# Reshaping a minibinder against a MarR family regulator

The surface this binder covers is built mostly from helices, with aromatic and aliphatic side chains lying among charged ones. It belongs to a MarR family winged helix-turn-helix transcriptional regulator from Streptomyces avermitilis.

Target sequence: MPGGPGNRRIAGSWPGESCRWALATDLFAARIEAYELKPKHVGLMVVLDAGRASSQLEVAGVMGVAPSLVVALADHLEKLGAIRRVRDSIDRRRQLLTLTEHGRELLTACGKLAQSADTEFAADLTAAESAVLSGLLERLGARQGLPTAATDH

Starting binder, 67 residues: PFKYLLRIMHMDRAARELAEIAIRVLKGRASERDEEELYRIVREGDPEMRELARFLLRIIERRRRRR

The two are predicted to dock like this:
Amino acid sequence: MPGGPGNRRIAGSWPGESCRWALATDLFAARIEAYELKPKHVGLMVVLDAGRASSQLEVAGVMGVAPSLVVALADHLEKLGAIRRVRDSIDRRRQLLTLTEHGRELLTACGKLAQSADTEFAADLTAAESAVLSGLLERLGARQGLPTAATDH
Amino acid sequence: PFKYLLRIMHMDRAARELAEIAIRVLKGRASERDEEELYRIVREGDPEMRELARFLLRIIERRRRRR
């Protein structure tokens, strides 16, 4: 069934059916291309929006990626006007990454696209199962200081 | 609001892998490999990871009884 994900008729209860989580991720990645973003750019903006990390090294630690990747991601986001670099007033050798108002708008737009993909992905979870998943994700994210639903206002 | 996708994509590797397994468990699509990984986490994971892995294994058990 090429090109037809989410068919409501089950294709024969195939146990090897592709991971729909991977398809949701692909859809998200494709949709954010219109903003000149890749998923890891959005990840960097999420970390900055959470307010728990601001230097490139701190962000790399939270994201679990090499500092050189964070530099490249930040360079791209700066060209888009989504972040700006500010020297630390206490240690001028440090650069702090700050999400701009435009960056927050982009993150909101990306969030809506992710929510759309989440809805399609979670279509067959009950409300109880969704609550279990949300609680589990909250605990896992909290292990590394990621925001839970705390950025909801 | 960021329910699932963005939250998972920015977790560290260990947490992301467990979250992905959790999604498959809740959808009733956990593989034998997923189950093996949960047992490994129960043996070798940190206390929080072990607790969550045990929880997911109980869900797999419950779904088997319903089938």

Every structure and binding effect described here is computed, not measured. Each variant is built from the best design so far, called the parent, and compared with it. Residues belong to the binder unless marked as the target's.

## L52N and R63Y

With L52N and R63Y, computed binding goes down sharply. In the parent's fourth helix, L52 rests against target L136, R139 and L140, while R63 forms a salt bridge with target E129. The variant has no reliable modelled placement. Putting a polar amide among leucines and removing a charge pair could both contribute.

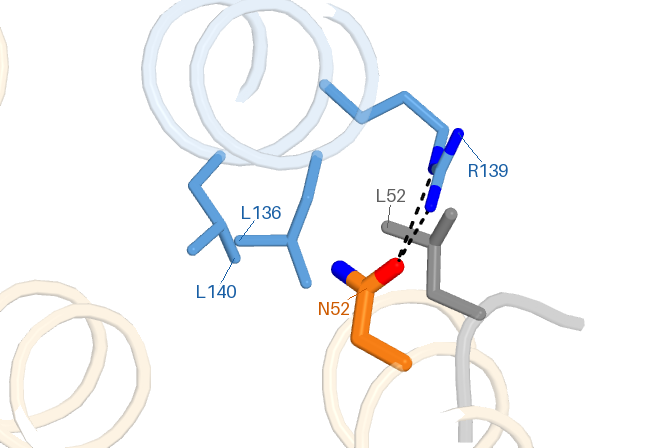
L52N beside target L136, R139 and L140, with the old side chain gray, the new one orange and target residues blue. Dashes in these pictures mark polar contacts in a single prediction; the description keeps to bonds found in a majority of the models.

## D12Y, A15K and A22M

The combination of D12Y, A15K and A22M is computed to be unfavorable. D12 normally pairs with target R143, and A15 and A22 touch target L140 and L136, respectively. The new contacts are uncertain, but tyrosine gives up the charge, and longer side chains may crowd the alanine sites.

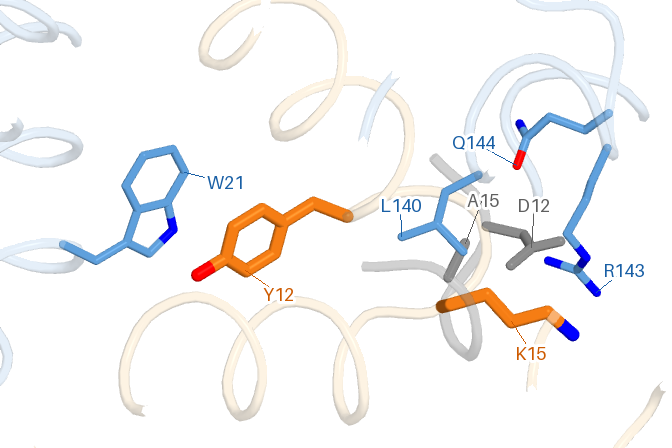
D12Y and A15K, overlaid on the parent's pose, near target L140, R143 and Q144.

## L5F and L18M

Computed binding goes up with L5F and L18M. F5 keeps leucine's contacts with target W21, T25, F28 and A114 and adds target A24 and A117. M18 settles against target L140, which L18 only grazes. Fuller nonpolar packing at either site may outweigh hydrogen bonds lost elsewhere. This variant becomes the parent.

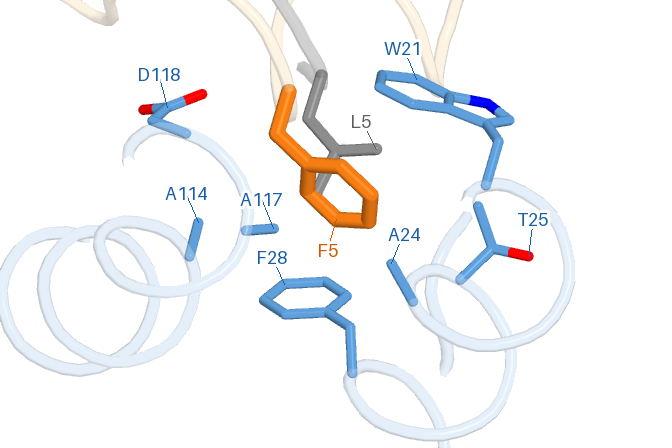
L5F among target W21, A24, T25, F28, A114 and A117.

## K3G

K3G makes computed binding go down. In the opening loop, K3 only brushes target D118 and L137, and glycine still brushes the former, so direct contacts explain little. A more flexible loop may be responsible, as neighboring F2 loses contact with target L107.

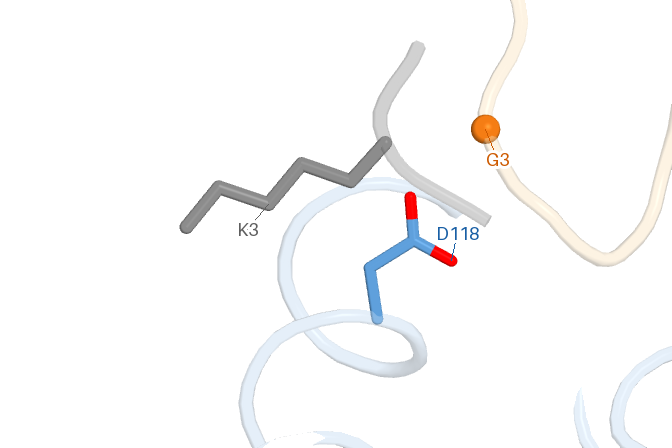
K3G near target D118.

## M49E

M49E is computed to be strongly unfavorable. M49 lies against target R143, so glutamate might seem a natural partner, yet the variant cannot be placed with confidence. The site probably suits nonpolar packing better than another negative charge beside the binder's D46 and E48.

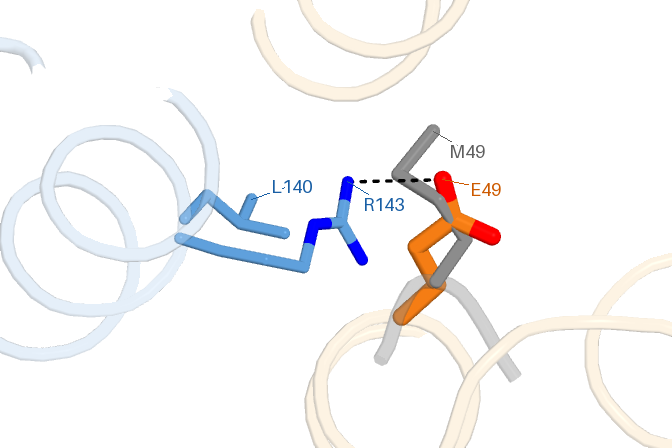
M49E beside target L140 and R143.

## Y4L

Y4L leaves computed binding about level. Y4 touches target D118, A122, L133 and L137, whereas leucine retains only target L133. The binder shifts, bringing I8 against target F121 and R13 into a salt bridge with target D26, which may compensate. The parent keeps Y4.

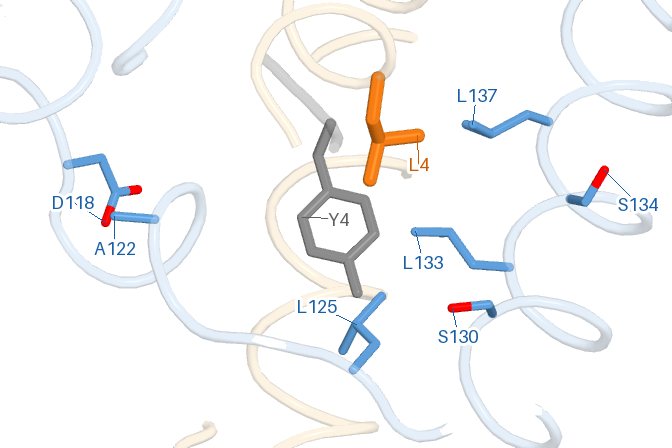
Y4L with target D118, A122, L133 and L137.

## L26M and M49A

Pairing L26M with M49A sends computed binding far down. The parent's L26 meets target E129, V132 and L133, and M49 meets target R143. No dependable pose emerges for the variant. Alanine removes most of a packing side chain, although the change at position 26 may share the blame.

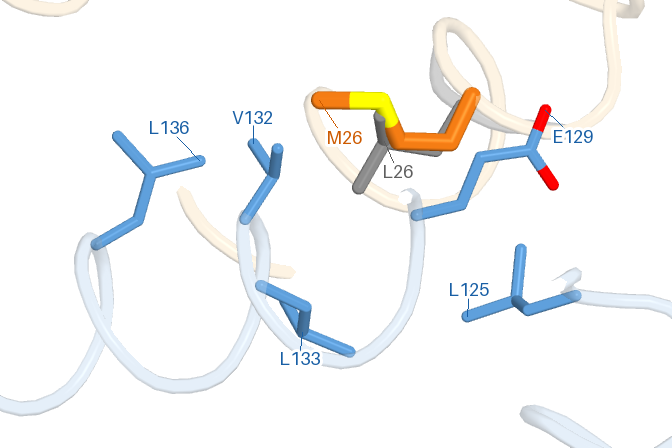
L26M, superimposed on the parent's pose, near target E129, V132 and L133.

## Y4L, E20L, E48V and E51D

Together, Y4L, E20L, E48V and E51D are computed to be highly unfavorable. In the parent, E20 hydrogen-bonds to target W21, and E48 and E51 both pair with target R139. The variant's placement is unresolved. Removing one of those paired acids and shortening the other may cost too much when the Y4 ring also goes.

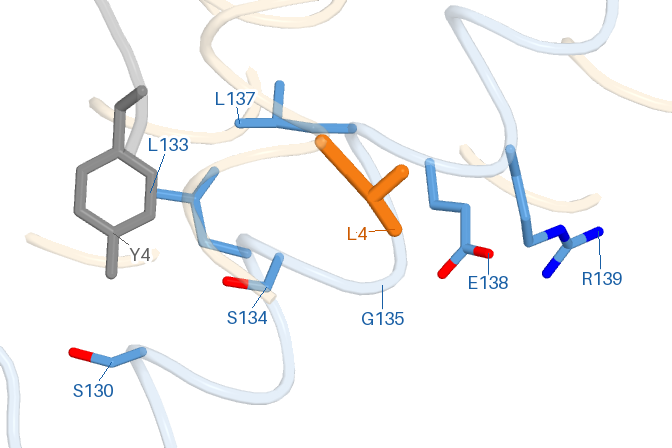
Y4L, laid onto the parent's pose, near target L133, S134 and L137.

## M11L

M11L is computed to be favorable. In the loop after the first helix, methionine touches target L137, L140 and Q144, while leucine touches only target L140. Local contacts therefore do not explain the gain. It may come from a shift of the binder that moves F2 from target V46 and L107 to target A114, Q115 and D118. L11 is carried forward.

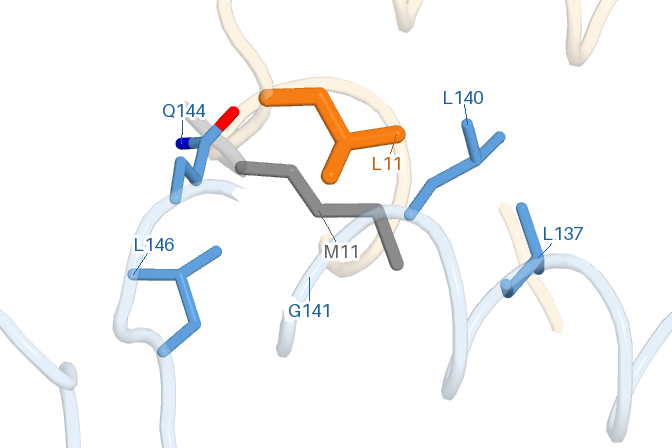
M11L beside target L137, L140 and Q144.

## Y4F

Computed binding goes down with Y4F. In this parent, Y4 hydrogen-bonds to target S130. Phenylalanine still lies against target A122, L133 and L137 but lacks the hydroxyl for that bond. This loss may explain the result, as may a shift that undoes F2's new contacts.

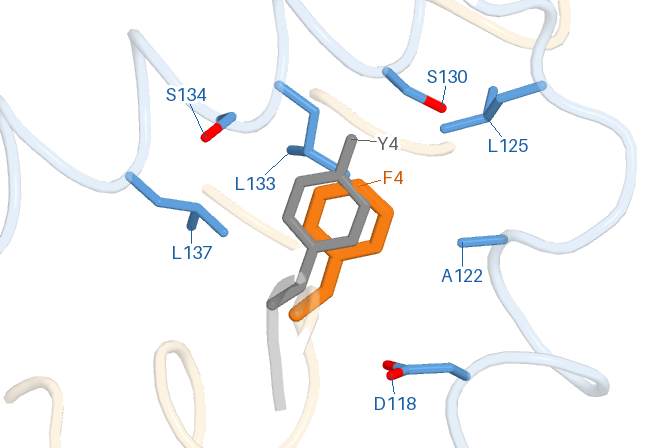
Y4F with target A122, S130, L133 and L137.

## Y4F, H10M and M18L

When Y4F comes with H10M and M18L, computed binding goes up. F4 again loses the bond to target S130. M10 keeps histidine's backbone hydrogen bond to target Q144 and adds packing against target G43, V46 and L146, while the restored L18 only skims target L140.

Since Y4F alone is unfavorable in the same parent, the other changes make the difference, plausibly through M10's nonpolar contacts, though they are not tested separately. All three enter the parent.

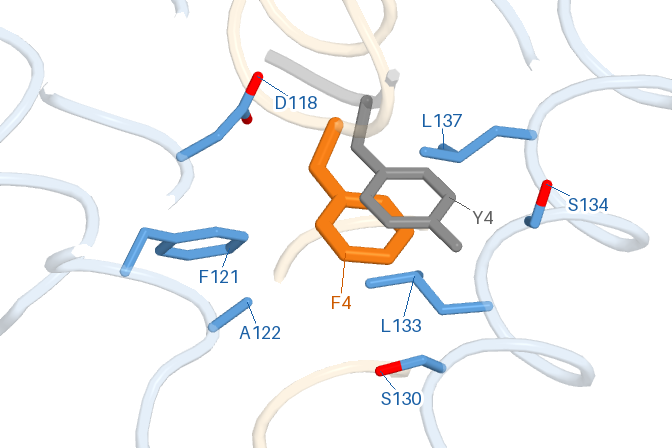
Y4F among target F121, A122, S130, L133, S134 and L137.

## E20H and R24Y

E20H with R24Y is computed to be roughly neutral. H20 stays against target W21 without glutamate's hydrogen bond, and Y24 reaches target E17 where R24 has no steady partner. Loss and gain may cancel, and neither change is kept.

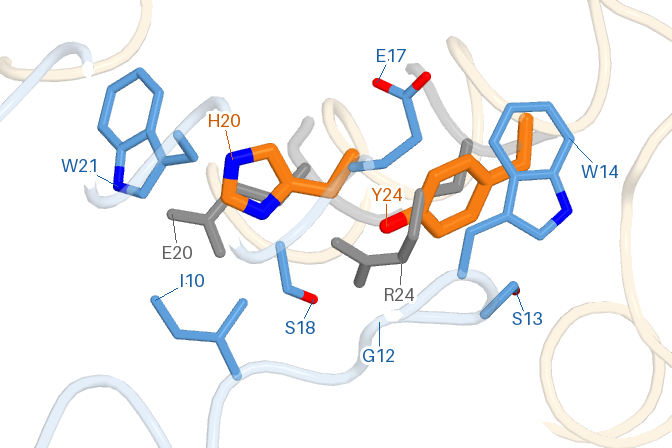
R24Y and E20H near target E17, S18 and W21.

## M49F and E51K

Computed binding hardly moves with M49F and E51K. F49 retains the contact with target R143 and adds target L140. K51 replaces a salt bridge to target R139 with a nearby like charge. Better packing may offset that repulsion. The parent stays.

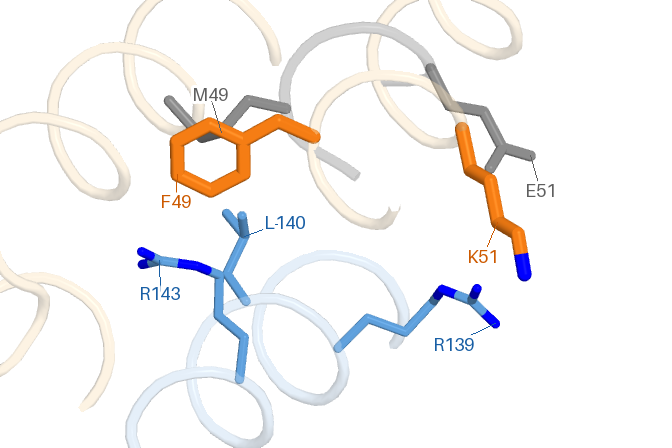
M49F and E51K beside target R139, L140 and R143.

## P1S, K3G, E20L and E48V

The set P1S, K3G, E20L and E48V is computed to be favorable and yields the next parent. Positions 1 and 3 scarcely reach the target before or after. L20 lies against target W21 without the former hydrogen bond, and V48 touches target R139 as well as R143.

Nonpolar packing against the tryptophan ring and arginine stems may help, but no change is isolated. K3G, E20L and E48V all appear in earlier unfavorable variants, so context seems to matter. Here, for instance, E51 is left intact.

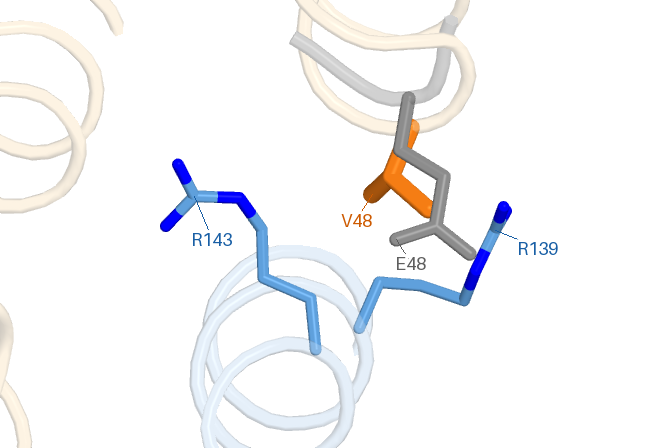
E48V beside target R139 and R143.

## L11Q, D12E, L26F and L52F

After L11Q, D12E, L26F and L52F, computed binding is essentially unchanged. Q11 trades contact with target L140 for a hydrogen bond to the backbone of target L137, and E12 preserves the salt bridge with target R143. F26 gains target L125 but loses L133, while F52 gains target V132 and R139 but loses L140. These exchanges apparently balance, and none is adopted.

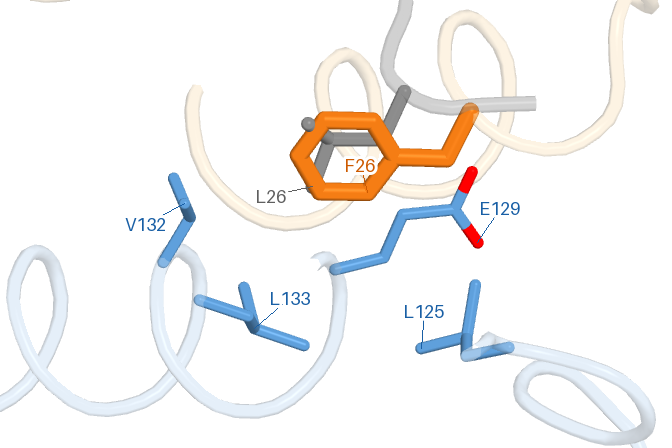
L26F among target L125, E129, V132 and L133.

## I8P, D12A, I23V and M49H

Computed binding goes down steeply with I8P, D12A, I23V and M49H, and no trustworthy pose remains. In the parent, I8 and I23 together cover target W21, F121, L133 and L137, while D12 and M49 engage target R143. Proline may distort the first helix, alanine cannot form a salt bridge, and valine and histidine offer less nonpolar surface. Any of these could matter.

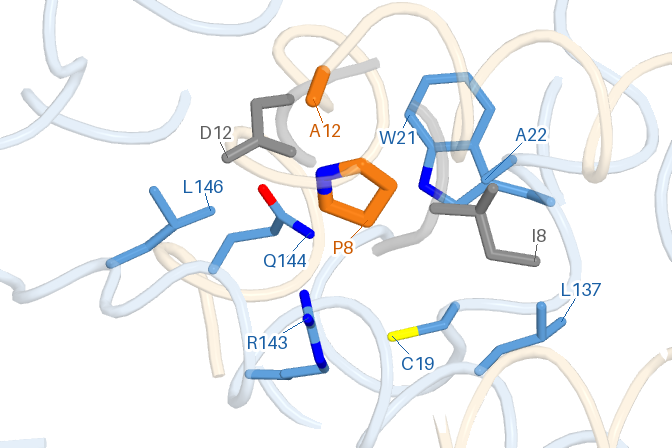
I8P and D12A, overlaid on the parent's pose, near target W21, L137, R143 and Q144.

## I8F, D12E and A15W

The variant with I8F, D12E and A15W is computed to be very unfavorable. F8 adds target L133 to isoleucine's contacts, and W15 reaches target R143 as well as L140. However, E12 lacks the salt bridge to target R143, and F5, L6 and A22 lose contacts. E12 can form that bridge in another variant, so the larger rings may be disturbing the fit.

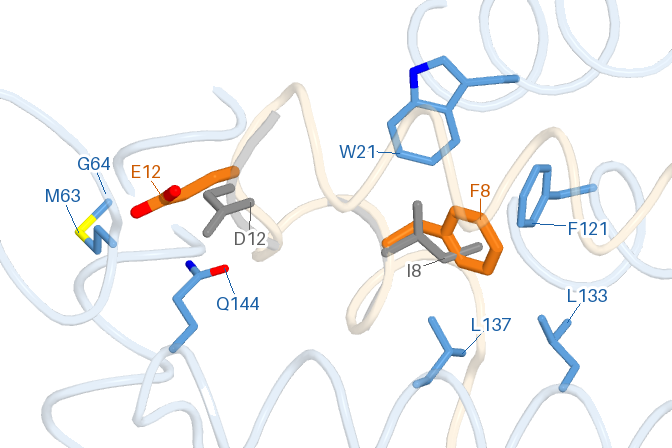
I8F and D12E with target W21, G64, F121, L133, L137 and Q144.

## What the predictions favor at this surface

The best design carries P1S, K3G, Y4F, L5F, H10M, M11L, E20L and E48V. Its computed binding is far above that of the start, and its interface is predicted with confidence.

Final sequence: SFGFFLRIMMLDRAARELALIAIRVLKGRASERDEEELYRIVREGDPVMRELARFLLRIIERRRRRR

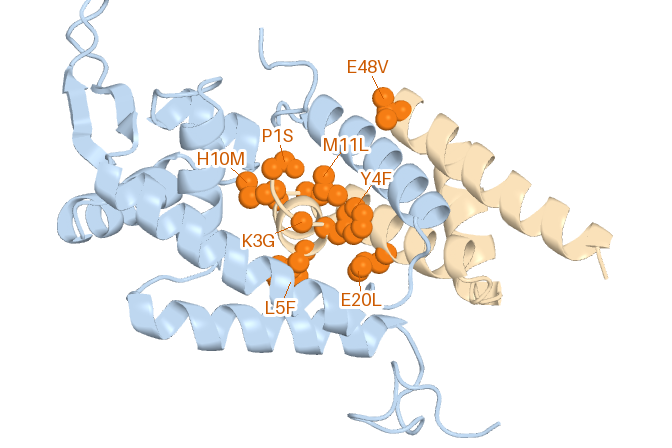
The final complex, with the target pale blue, the binder pale orange and side chains that differ from the start as orange spheres.

The predictions favor a hydrophobic face on the first helix: aromatic F5 against target W21 and F28, I8 against target F121 and L137, and M10 against target V46 and L146. Position 4 covers target L133, with its preferred side chain depending on context. Backbone hydrogen bonds to target D118 and Q144 hold this helix at either end, and leucine suits position 11 just beyond it.

Elsewhere, the favored design keeps alanine at 15 and 22, aliphatic side chains at 20, 23, 26, 48 and 52, and a sizeable nonpolar one at 49. Acidic D12 and D46 pair with target R143, and E51 with target R139.

The predictions argue against glutamate at 49, and against K3G or Y4F alone. With less certainty, since these changes come in groups, they also discourage a polar residue at 52, alanine or histidine at 49, proline at 8, loss of the acid at 12, and extra bulk at 8, 15 or 22.